Side-chain replacements in an antibody Fv against Luminal-binding protein 5

Target, Luminal-binding protein 5 (possibly a single domain of it): MVKEAEEFAEEDKKVKDRIDARNQLETYVYNMKNTINDKDKLADKIESEEKENIDAALKEALEWLDDNQSAEKEDFDEKLKELEAVCNPIISKVYQRSGGAPGGGGEDSGGDDDDDSHDEL

Starting Fv: VH: EVQLVESGGGLVQPGGSLRLSCAASGFTFSARSMTWVRQAPGKGLEWVSVIKTSGNTNYADSVKGRFTISRHNSKNTLFLQMNSLRAEDTAVYYCARTSPVMGMKVWGQGTTVTVSS VL: DIQMTQSPSSLSASVGDRVTITCRASQSVGRFLNWYQQKPGKAPKLLIFAASSLATGAPSRFSGSGSGTDFTLTISSLQPEDFATYYCQQSYNPYSFTFGQGTKLEIK

Computed backbone of the complex, before any changes:
Amino acid sequence: MVKEAEEFAEEDKKVKDRIDARNQLETYVYNMKNTINDKDKLADKIESEEKENIDAALKEALEWLDDNQSAEKEDFDEKLKELEAVCNPIISKVYQRSGGAPGGGGEDSGGDDDDDSHDEL
Amino acid sequence: EVQLVESGGGLVQPGGSLRLSCAASGFTFSARSMTWVRQAPGKGLEWVSVIKTSGNTNYADSVKGRFTISRHNSKNTLFLQMNSLRAEDTAVYYCARTSPVMGMKVWGQGTTVTVSS
Amino acid sequence: DIQMTQSPSSLSASVGDRVTITCRASQSVGRFLNWYQQKPGKAPKLLIFAASSLATGAPSRFSGSGSGTDFTLTISSLQPEDFATYYCQQSYNPYSFTFGQGTKLEIK
Repeated sequence: MVKEAEEFAEEDKKVKDRIDARNQLETYVYNMKNTINDKDKLADKIESEEKENIDAALKEALEWLDDNQSAEKEDFDEKLKELEAVCNPIISKVYQRSGGAPGGGGEDSGGDDDDDSHDEL
Repeated sequence: EVQLVESGGGLVQPGGSLRLSCAASGFTFSARSMTWVRQAPGKGLEWVSVIKTSGNTNYADSVKGRFTISRHNSKNTLFLQMNSLRAEDTAVYYCARTSPVMGMKVWGQGTTVTVSS
Repeated sequence: DIQMTQSPSSLSASVGDRVTITCRASQSVGRFLNWYQQKPGKAPKLLIFAASSLATGAPSRFSGSGSGTDFTLTISSLQPEDFATYYCQQSYNPYSFTFGQGTKLEIK
């Protein structure tokens, strides 16, 4: 009884984790598209080459998502990491250029993704 | 435990044909784009062909029309059919798992193709 | 076709040296530029992706910089295991992954 209940709980967690990973990737793609195309955000502040690089990465990710709706958690996580490696440095540069504010420049602190909070402290 | 293993290399005469295989394990094969890269003796790396998860393909100009990349997703196997082989096709052939952003993170150890009279 | 040109073709250096290798693309590839290390008889190993991101398992003494057409790989303090051939490779075109001709790094 307990062993079989634990096996079902593990399976449910794997399905939830896969769905969550897909949703994180989709949310990142959507939010990034919105940020670079919204005049109240970065549309007027991003340079054309910067926008082209982000657009290329987003297009590739969307095409991959269309073909891979049932991929595993690790596949969605790696795709997100790829996208972040292109997009995050560009976005940080645009914010630094746009705000001029020194304290937040370039994801230099771990403070930003803090809702993740693998709390070491 | 992520592995790619090439096979099917050997000695073949000019104008001949050879089929390379790449066995994949430890990852979701159908969710990854795959590539062939070759290296002639003492030379650099040359991209040969790609197959995307959509099934779409492309080839280097040097092999277009002679080589065909394909995959069998249920068997976790990538293939390269090489026809009309020439001496300049002599190389070690690597398969690699690839993406447009991260490039080729996982490589096989290669299989040797020698095209000689 | 996007052509990738590395410089120098070969380089001699000593353990502890700072080493710089350059790569130029024939047209802009944005940040879609990767660096590989290859030792004799072995498959290439990814070091840097997206111009400046360190691949998992790559030593922190390796760094990449650049965007557009001009890129640099730097080894901050050369170690004995770093003697190898290094390749740049563009992934801007998702259907074509051209490599530079390689830079052979030898012990002085």

The site is mostly helical and rich in acidic residues, among them E49, E52, E60, D75, E78 and E82. It also has a nonpolar patch made of A56, A57, A85, V86, P89 and I90, and a loop carrying D67 and N68. Binder residues are marked HC for the heavy chain or LC for the light chain, and unmarked residues belong to the target. Numbering is sequential along each chain shown.

In the starting design, HC R32 forms salt bridges with D75 and E78, HC R97 pairs with E78, and HC S99 hydrogen bonds to E82. HC V101 and HC M102 rest on the same helix, while LC R31, LC F32, LC F49 and LC A50 cover the nonpolar patch. Each variant is made from, and compared with, the best design so far, called the parent. All structures and binding effects here are model predictions, not experimental findings.

1. HC P100R, in CDR-H3, is predicted to improve binding. The proline lies against E60; the arginine keeps that contact and adds a hydrogen bond to the backbone of A56. Elsewhere, LC R31 gains a backbone hydrogen bond with N53, and LC Y92 a hydrogen bond to E52. A long, positive hydrogen-bond donor plausibly suits this acidic surface and reaches further than proline can. This variant becomes the parent.

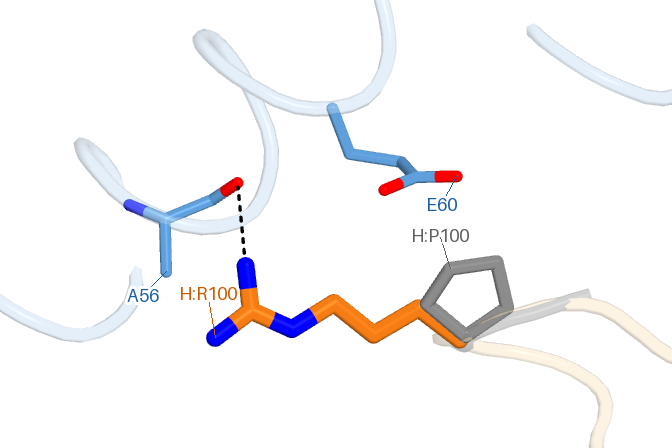
HC P100R, with the old side chain in gray, the new one in orange and target residues A56 and E60 in blue. In every panel, a dashed line is a polar contact in that particular model; the description keeps to bonds found in a majority of the models.

2. With LC S53E, in CDR-L2, predicted binding is much weaker. The serine only grazes A85, and the glutamate does little more, brushing A85 and P89. HC R32 gains packing against E78, but LC R31 loses its hold on N53 and I90, and LC F32 comes away from A56. Extra negative charge facing an acidic target may be part of the cost. The parent is kept.

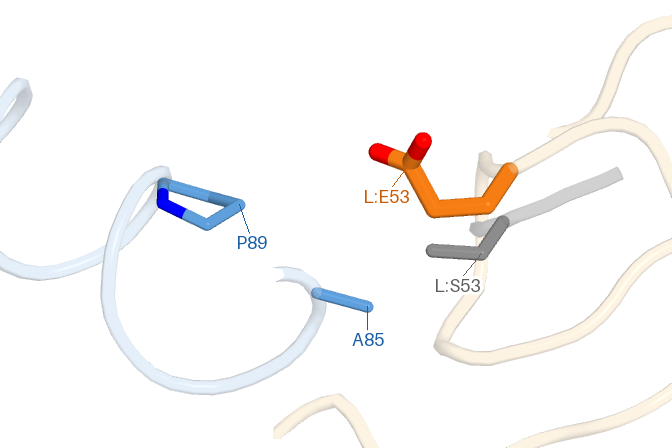
LC S53E with target residues A85 and P89.

3. LC S53G, at the same position, is predicted to impair binding greatly. Glycine makes no lasting contact with the target, and the hydrogen bonds from LC R31 to N53 and from LC Y92 to E52 disappear. Charge alone therefore cannot explain this position. Since both a larger and a smaller residue fare badly, the serine may help set the local shape of the light chain.

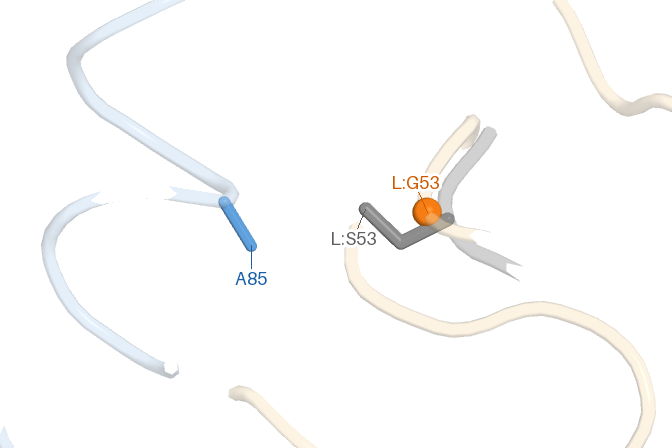
LC S53G with target residue A85.

4. LC G30V, in CDR-L1, gives far weaker predicted binding. The glycine is only just in contact with E49 and N53, whereas valine packs against both. However, LC R31 loses its backbone hydrogen bond with N53, and HC M102 loses its packing on E78 and K81. The branched side chain may act as a wedge, gaining local contact at the expense of the wider fit.

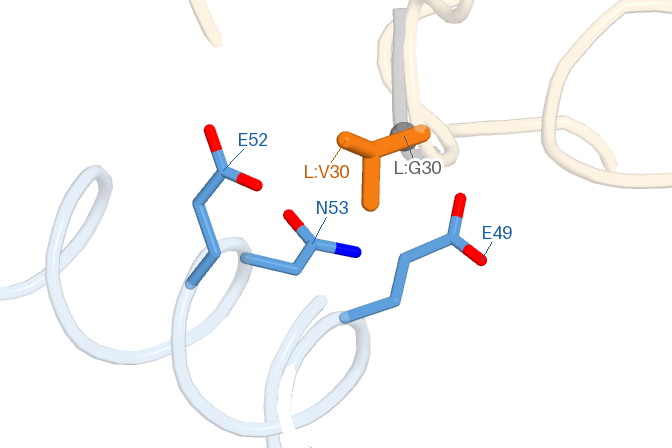
LC G30V with target residues E49, E52 and N53.

5. HC K52Y, in CDR-H2, is predicted to impair binding. In the parent, the lysine forms a salt bridge with E60. Tyrosine has no positive charge to offer and finds no stable partner on the target, so the missing ion pair is the simplest explanation. The lysine stays.

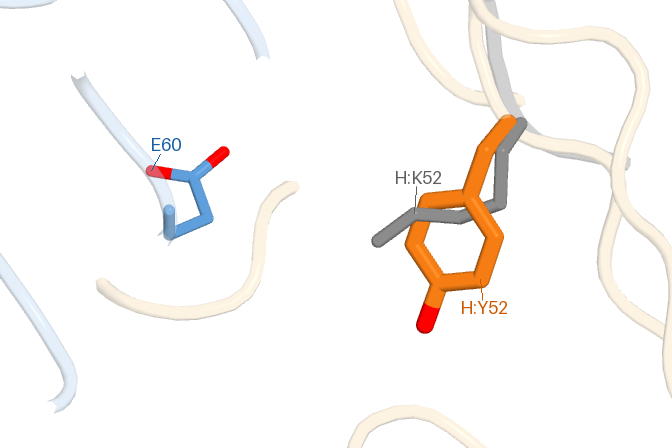
HC K52Y with target residue E60.

6. For HC T53S, also in CDR-H2, predicted binding is weaker. The threonine lightly touches W64, D67 and N68, and the serine hydrogen bonds to N68. Against this gain, the variant loses the salt bridge from HC K105 to E78, the packing of HC M102 on K81 and the bond between LC R31 and N53. These distant losses seem to outweigh the new hydrogen bond.

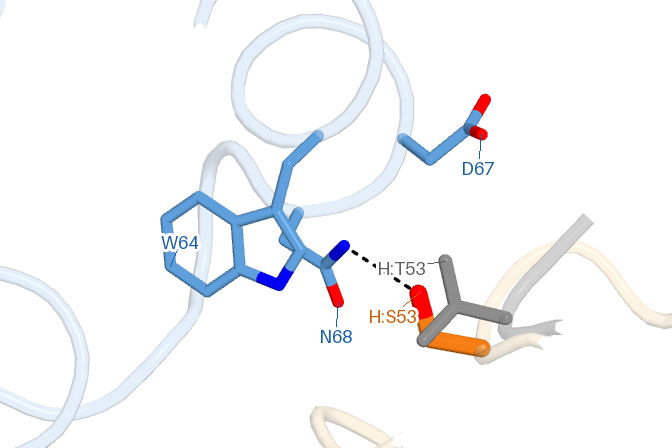
HC T53S with target residues W64, D67 and N68.

7. HC V101H, in CDR-H3, is predicted to impair binding severely. The valine sits against E82 and V86, where acidic and nonpolar surfaces meet. With histidine, the model cannot place the Fv reliably, so the new contacts are unknown. A larger, more polar ring probably fits poorly in the space that valine fills.

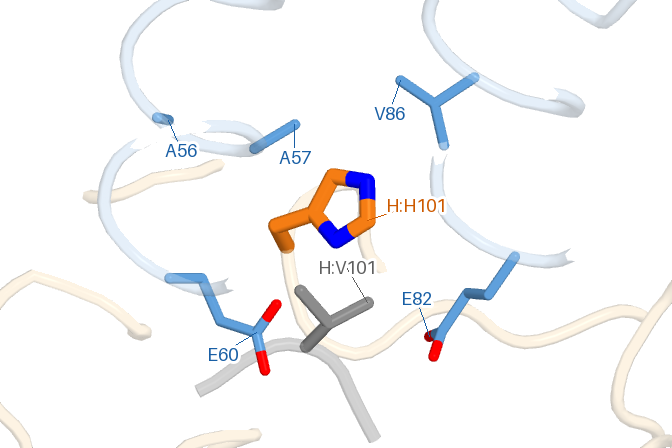
HC V101H with target residues A56, A57, E60, E82 and V86.

8. LC F32T, in CDR-L1, makes predicted binding much weaker. In the parent, the phenylalanine ring lies on N53 and A56. The threonine variant has no dependable modelled complex. A reasonable inference is that a short side chain cannot replace the broad face that the ring presents to the helix.

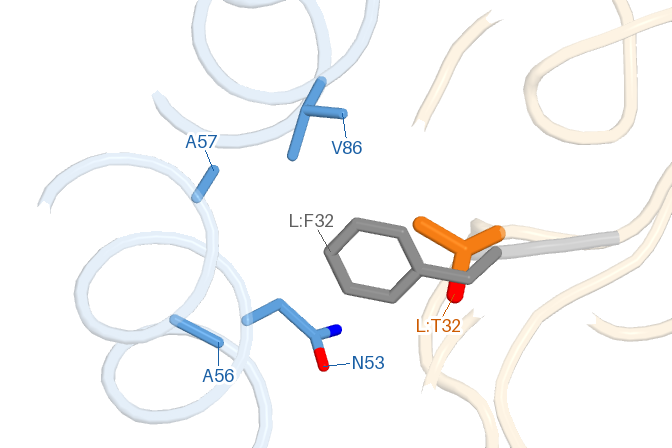
LC F32T with target residues N53, A56, A57 and V86.

9. HC R32H, in CDR-H1, leaves predicted binding about the same. Arginine forms salt bridges with D75 and E78, while histidine makes only a hydrogen bond to D75. The ion pairs apparently bring little net benefit, perhaps because charged groups must shed water to form them. With no clear gain, the parent is retained.

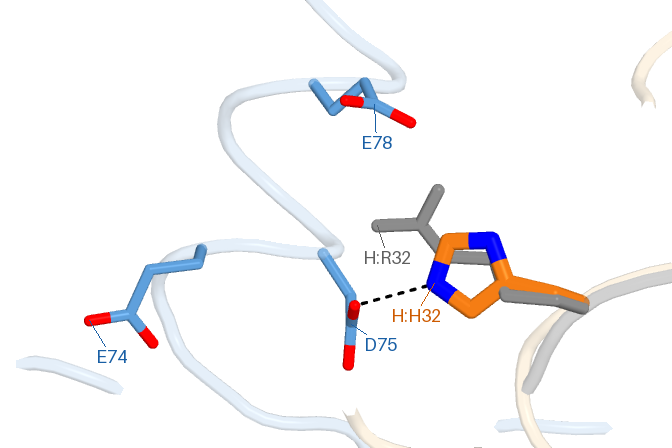
HC R32H with target residues E74, D75 and E78.

10. With LC A50Y, in CDR-L2, predicted binding is far weaker. The alanine packs directly against A85, and two such short side chains imply a close approach of the backbones. The tyrosine variant yields no trustworthy binding arrangement. Most likely there is no room for an aromatic ring here.

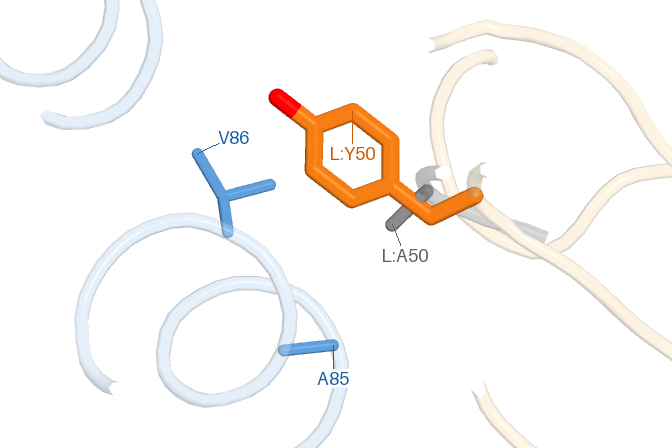
LC A50Y with target residues A85 and V86.

11. HC S99I, in CDR-H3, is predicted to impair binding greatly. The serine hydroxyl hydrogen bonds to E82; with isoleucine, the position of the Fv on the target becomes uncertain. The replacement removes a donor and puts nonpolar bulk beside a carboxylate. Either could be responsible, and this variant does not separate them.

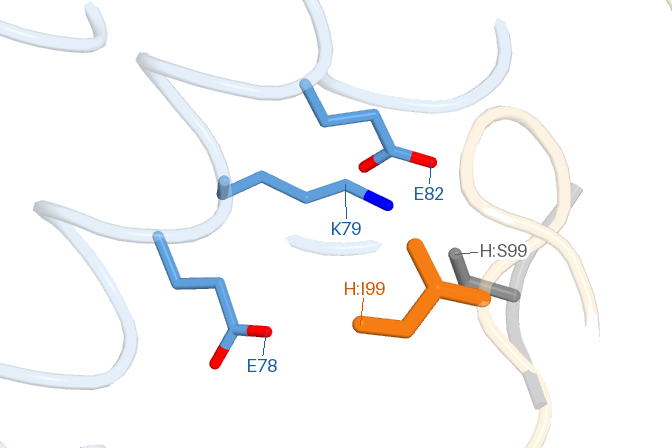
HC S99I with target residues E78, K79 and E82.

12. HC S54D, in CDR-H2, leads to weaker predicted binding. The serine makes glancing contact with D67 in the target loop. Aspartate brings its own negative charge close to that residue, so repulsion is the likely cause. Even a position with little direct contact can be sensitive to charge.

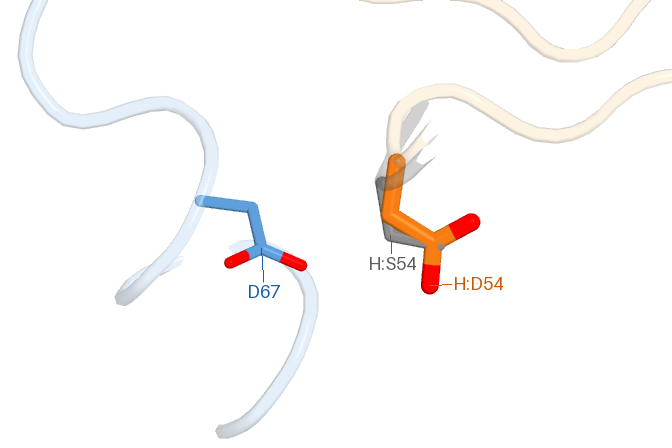
HC S54D with target residue D67.

13. LC F49E, in the framework just before CDR-L2, is predicted to impair binding sharply. The phenylalanine covers A85, and no reliable complex emerges once it is replaced. Glutamate presumably suits the spot poorly because it trades a nonpolar ring for a charge that alanine cannot pair with.

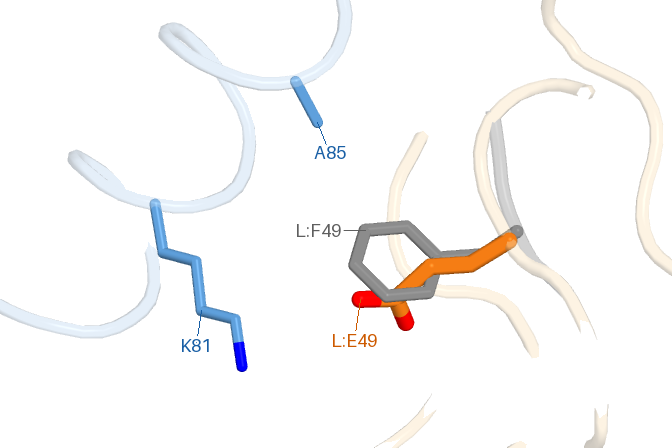
LC F49E, laid onto the parent's pose, with target residues K81 and A85.

14. For LC F32L, in CDR-L1, predicted binding is much weaker. Where phenylalanine packs against N53 and A56, leucine merely skims V86, and the Fv shifts on the target. LC R31 loses its contacts with N53 and I90, and LC Y92 its hydrogen bond to E52. Taken with LC F32T, this suggests that hydrophobicity is not enough and that the size and flat shape of the ring matter.

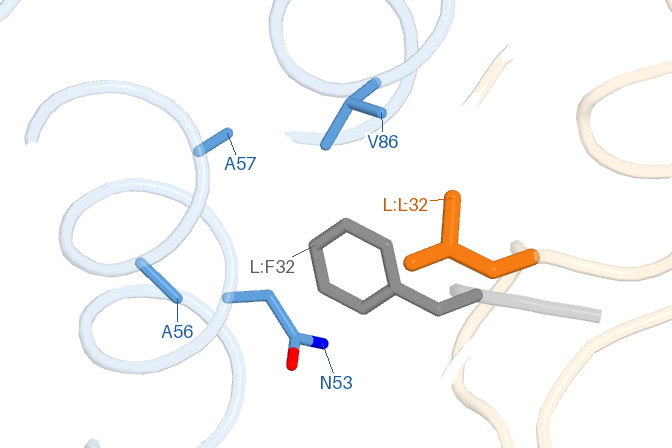
LC F32L with target residues N53, A56, A57 and V86.

15. HC R32Y, in CDR-H1, leaves predicted binding essentially unchanged. In place of the salt bridges to D75 and E78, tyrosine lies against D75 and hydrogen bonds to it. LC R31 loses its backbone bond with N53. As with histidine, the positive charge appears dispensable, but the replacement offers no advantage and is not carried forward.

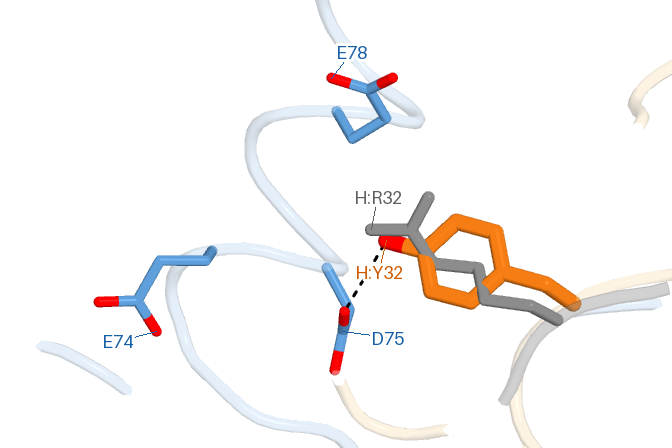
HC R32Y with target residues E74, D75 and E78.

16. HC R32N, at the same position, is predicted to improve binding. Asparagine gives up the salt bridges to D75 and E78 and scarcely reaches D75. Meanwhile, HC K105 gains packing against E78 and a salt bridge with E82, although HC M102 loses contact with K81. One reading is that asparagine, smaller than arginine, histidine or tyrosine, lets HC K105 settle against the acidic helix. This variant becomes the parent.

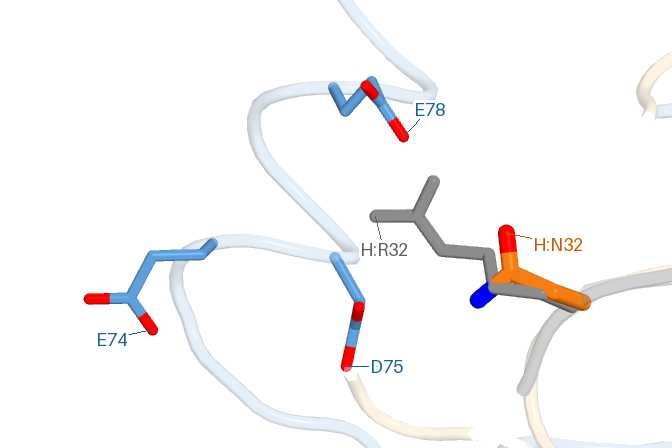
HC R32N with target residues E74, D75 and E78.

17. With LC S96I, in CDR-L3, predicted binding is stronger. Neither serine nor isoleucine is in consistent contact with the target. The only gain at the interface is that LC F32 packs against N53, as it also does in the earlier parent. Isoleucine might support the neighboring loops from within the Fv, but the contacts do not establish a cause. The replacement is kept.

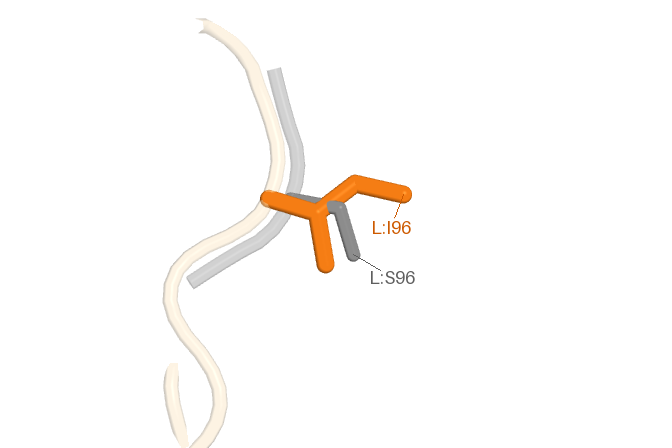
LC S96I, with no target residue close enough to be drawn.

The best design overall carries HC R32N/P100R and LC S96I. Its predicted binding is far stronger than that of the starting Fv, and its interface is modelled with confidence.

Final Fv: VH: EVQLVESGGGLVQPGGSLRLSCAASGFTFSANSMTWVRQAPGKGLEWVSVIKTSGNTNYADSVKGRFTISRHNSKNTLFLQMNSLRAEDTAVYYCARTSRVMGMKVWGQGTTVTVSS VL: DIQMTQSPSSLSASVGDRVTITCRASQSVGRFLNWYQQKPGKAPKLLIFAASSLATGAPSRFSGSGSGTDFTLTISSLQPEDFATYYCQQSYNPYIFTFGQGTKLEIK

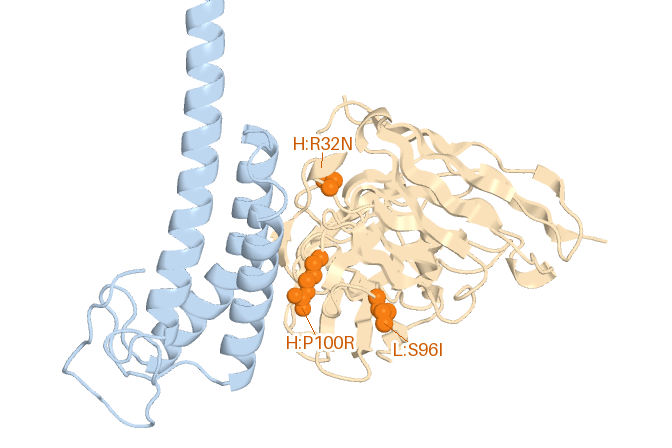
The whole final complex, with the target in pale blue, the binder in pale orange and the side chains that differ from the start as orange spheres.

On the acidic surface, the predictions favor well-placed positive charges and hydrogen-bond donors. HC K52 pairs with E60, and HC R100 lies against the same glutamate, although its hydrogen bond to A56 is absent from the final model. HC R97 pairs with E78, and HC K105 with E78 and E82 despite the nearby positive charge of K79; these two positions are supported by their contacts alone, since neither is varied. Beside E82, the preference is for a small hydroxyl at HC S99 and a compact nonpolar side chain at HC V101. Positive charge is not favored everywhere: at HC position 32, a short neutral amide does better than arginine.

On the nonpolar patch, the predictions favor a close fit, with aromatic rings at LC F32 and LC F49 and a small side chain at LC A50, while LC R31 lies along P89 and I90. Around the edges they favor keeping LC G30, LC S53 and HC T53. Away from direct contact, isoleucine is preferred to serine at LC position 96.

The changes to avoid, according to the models, are new acidic residues at HC S54, LC F49 or LC S53, added bulk at LC G30, LC A50, HC S99 or HC V101, and loss of the ring at LC F32 or the charge at HC K52. A new local contact is no guarantee of stronger predicted binding when contacts elsewhere are lost with it.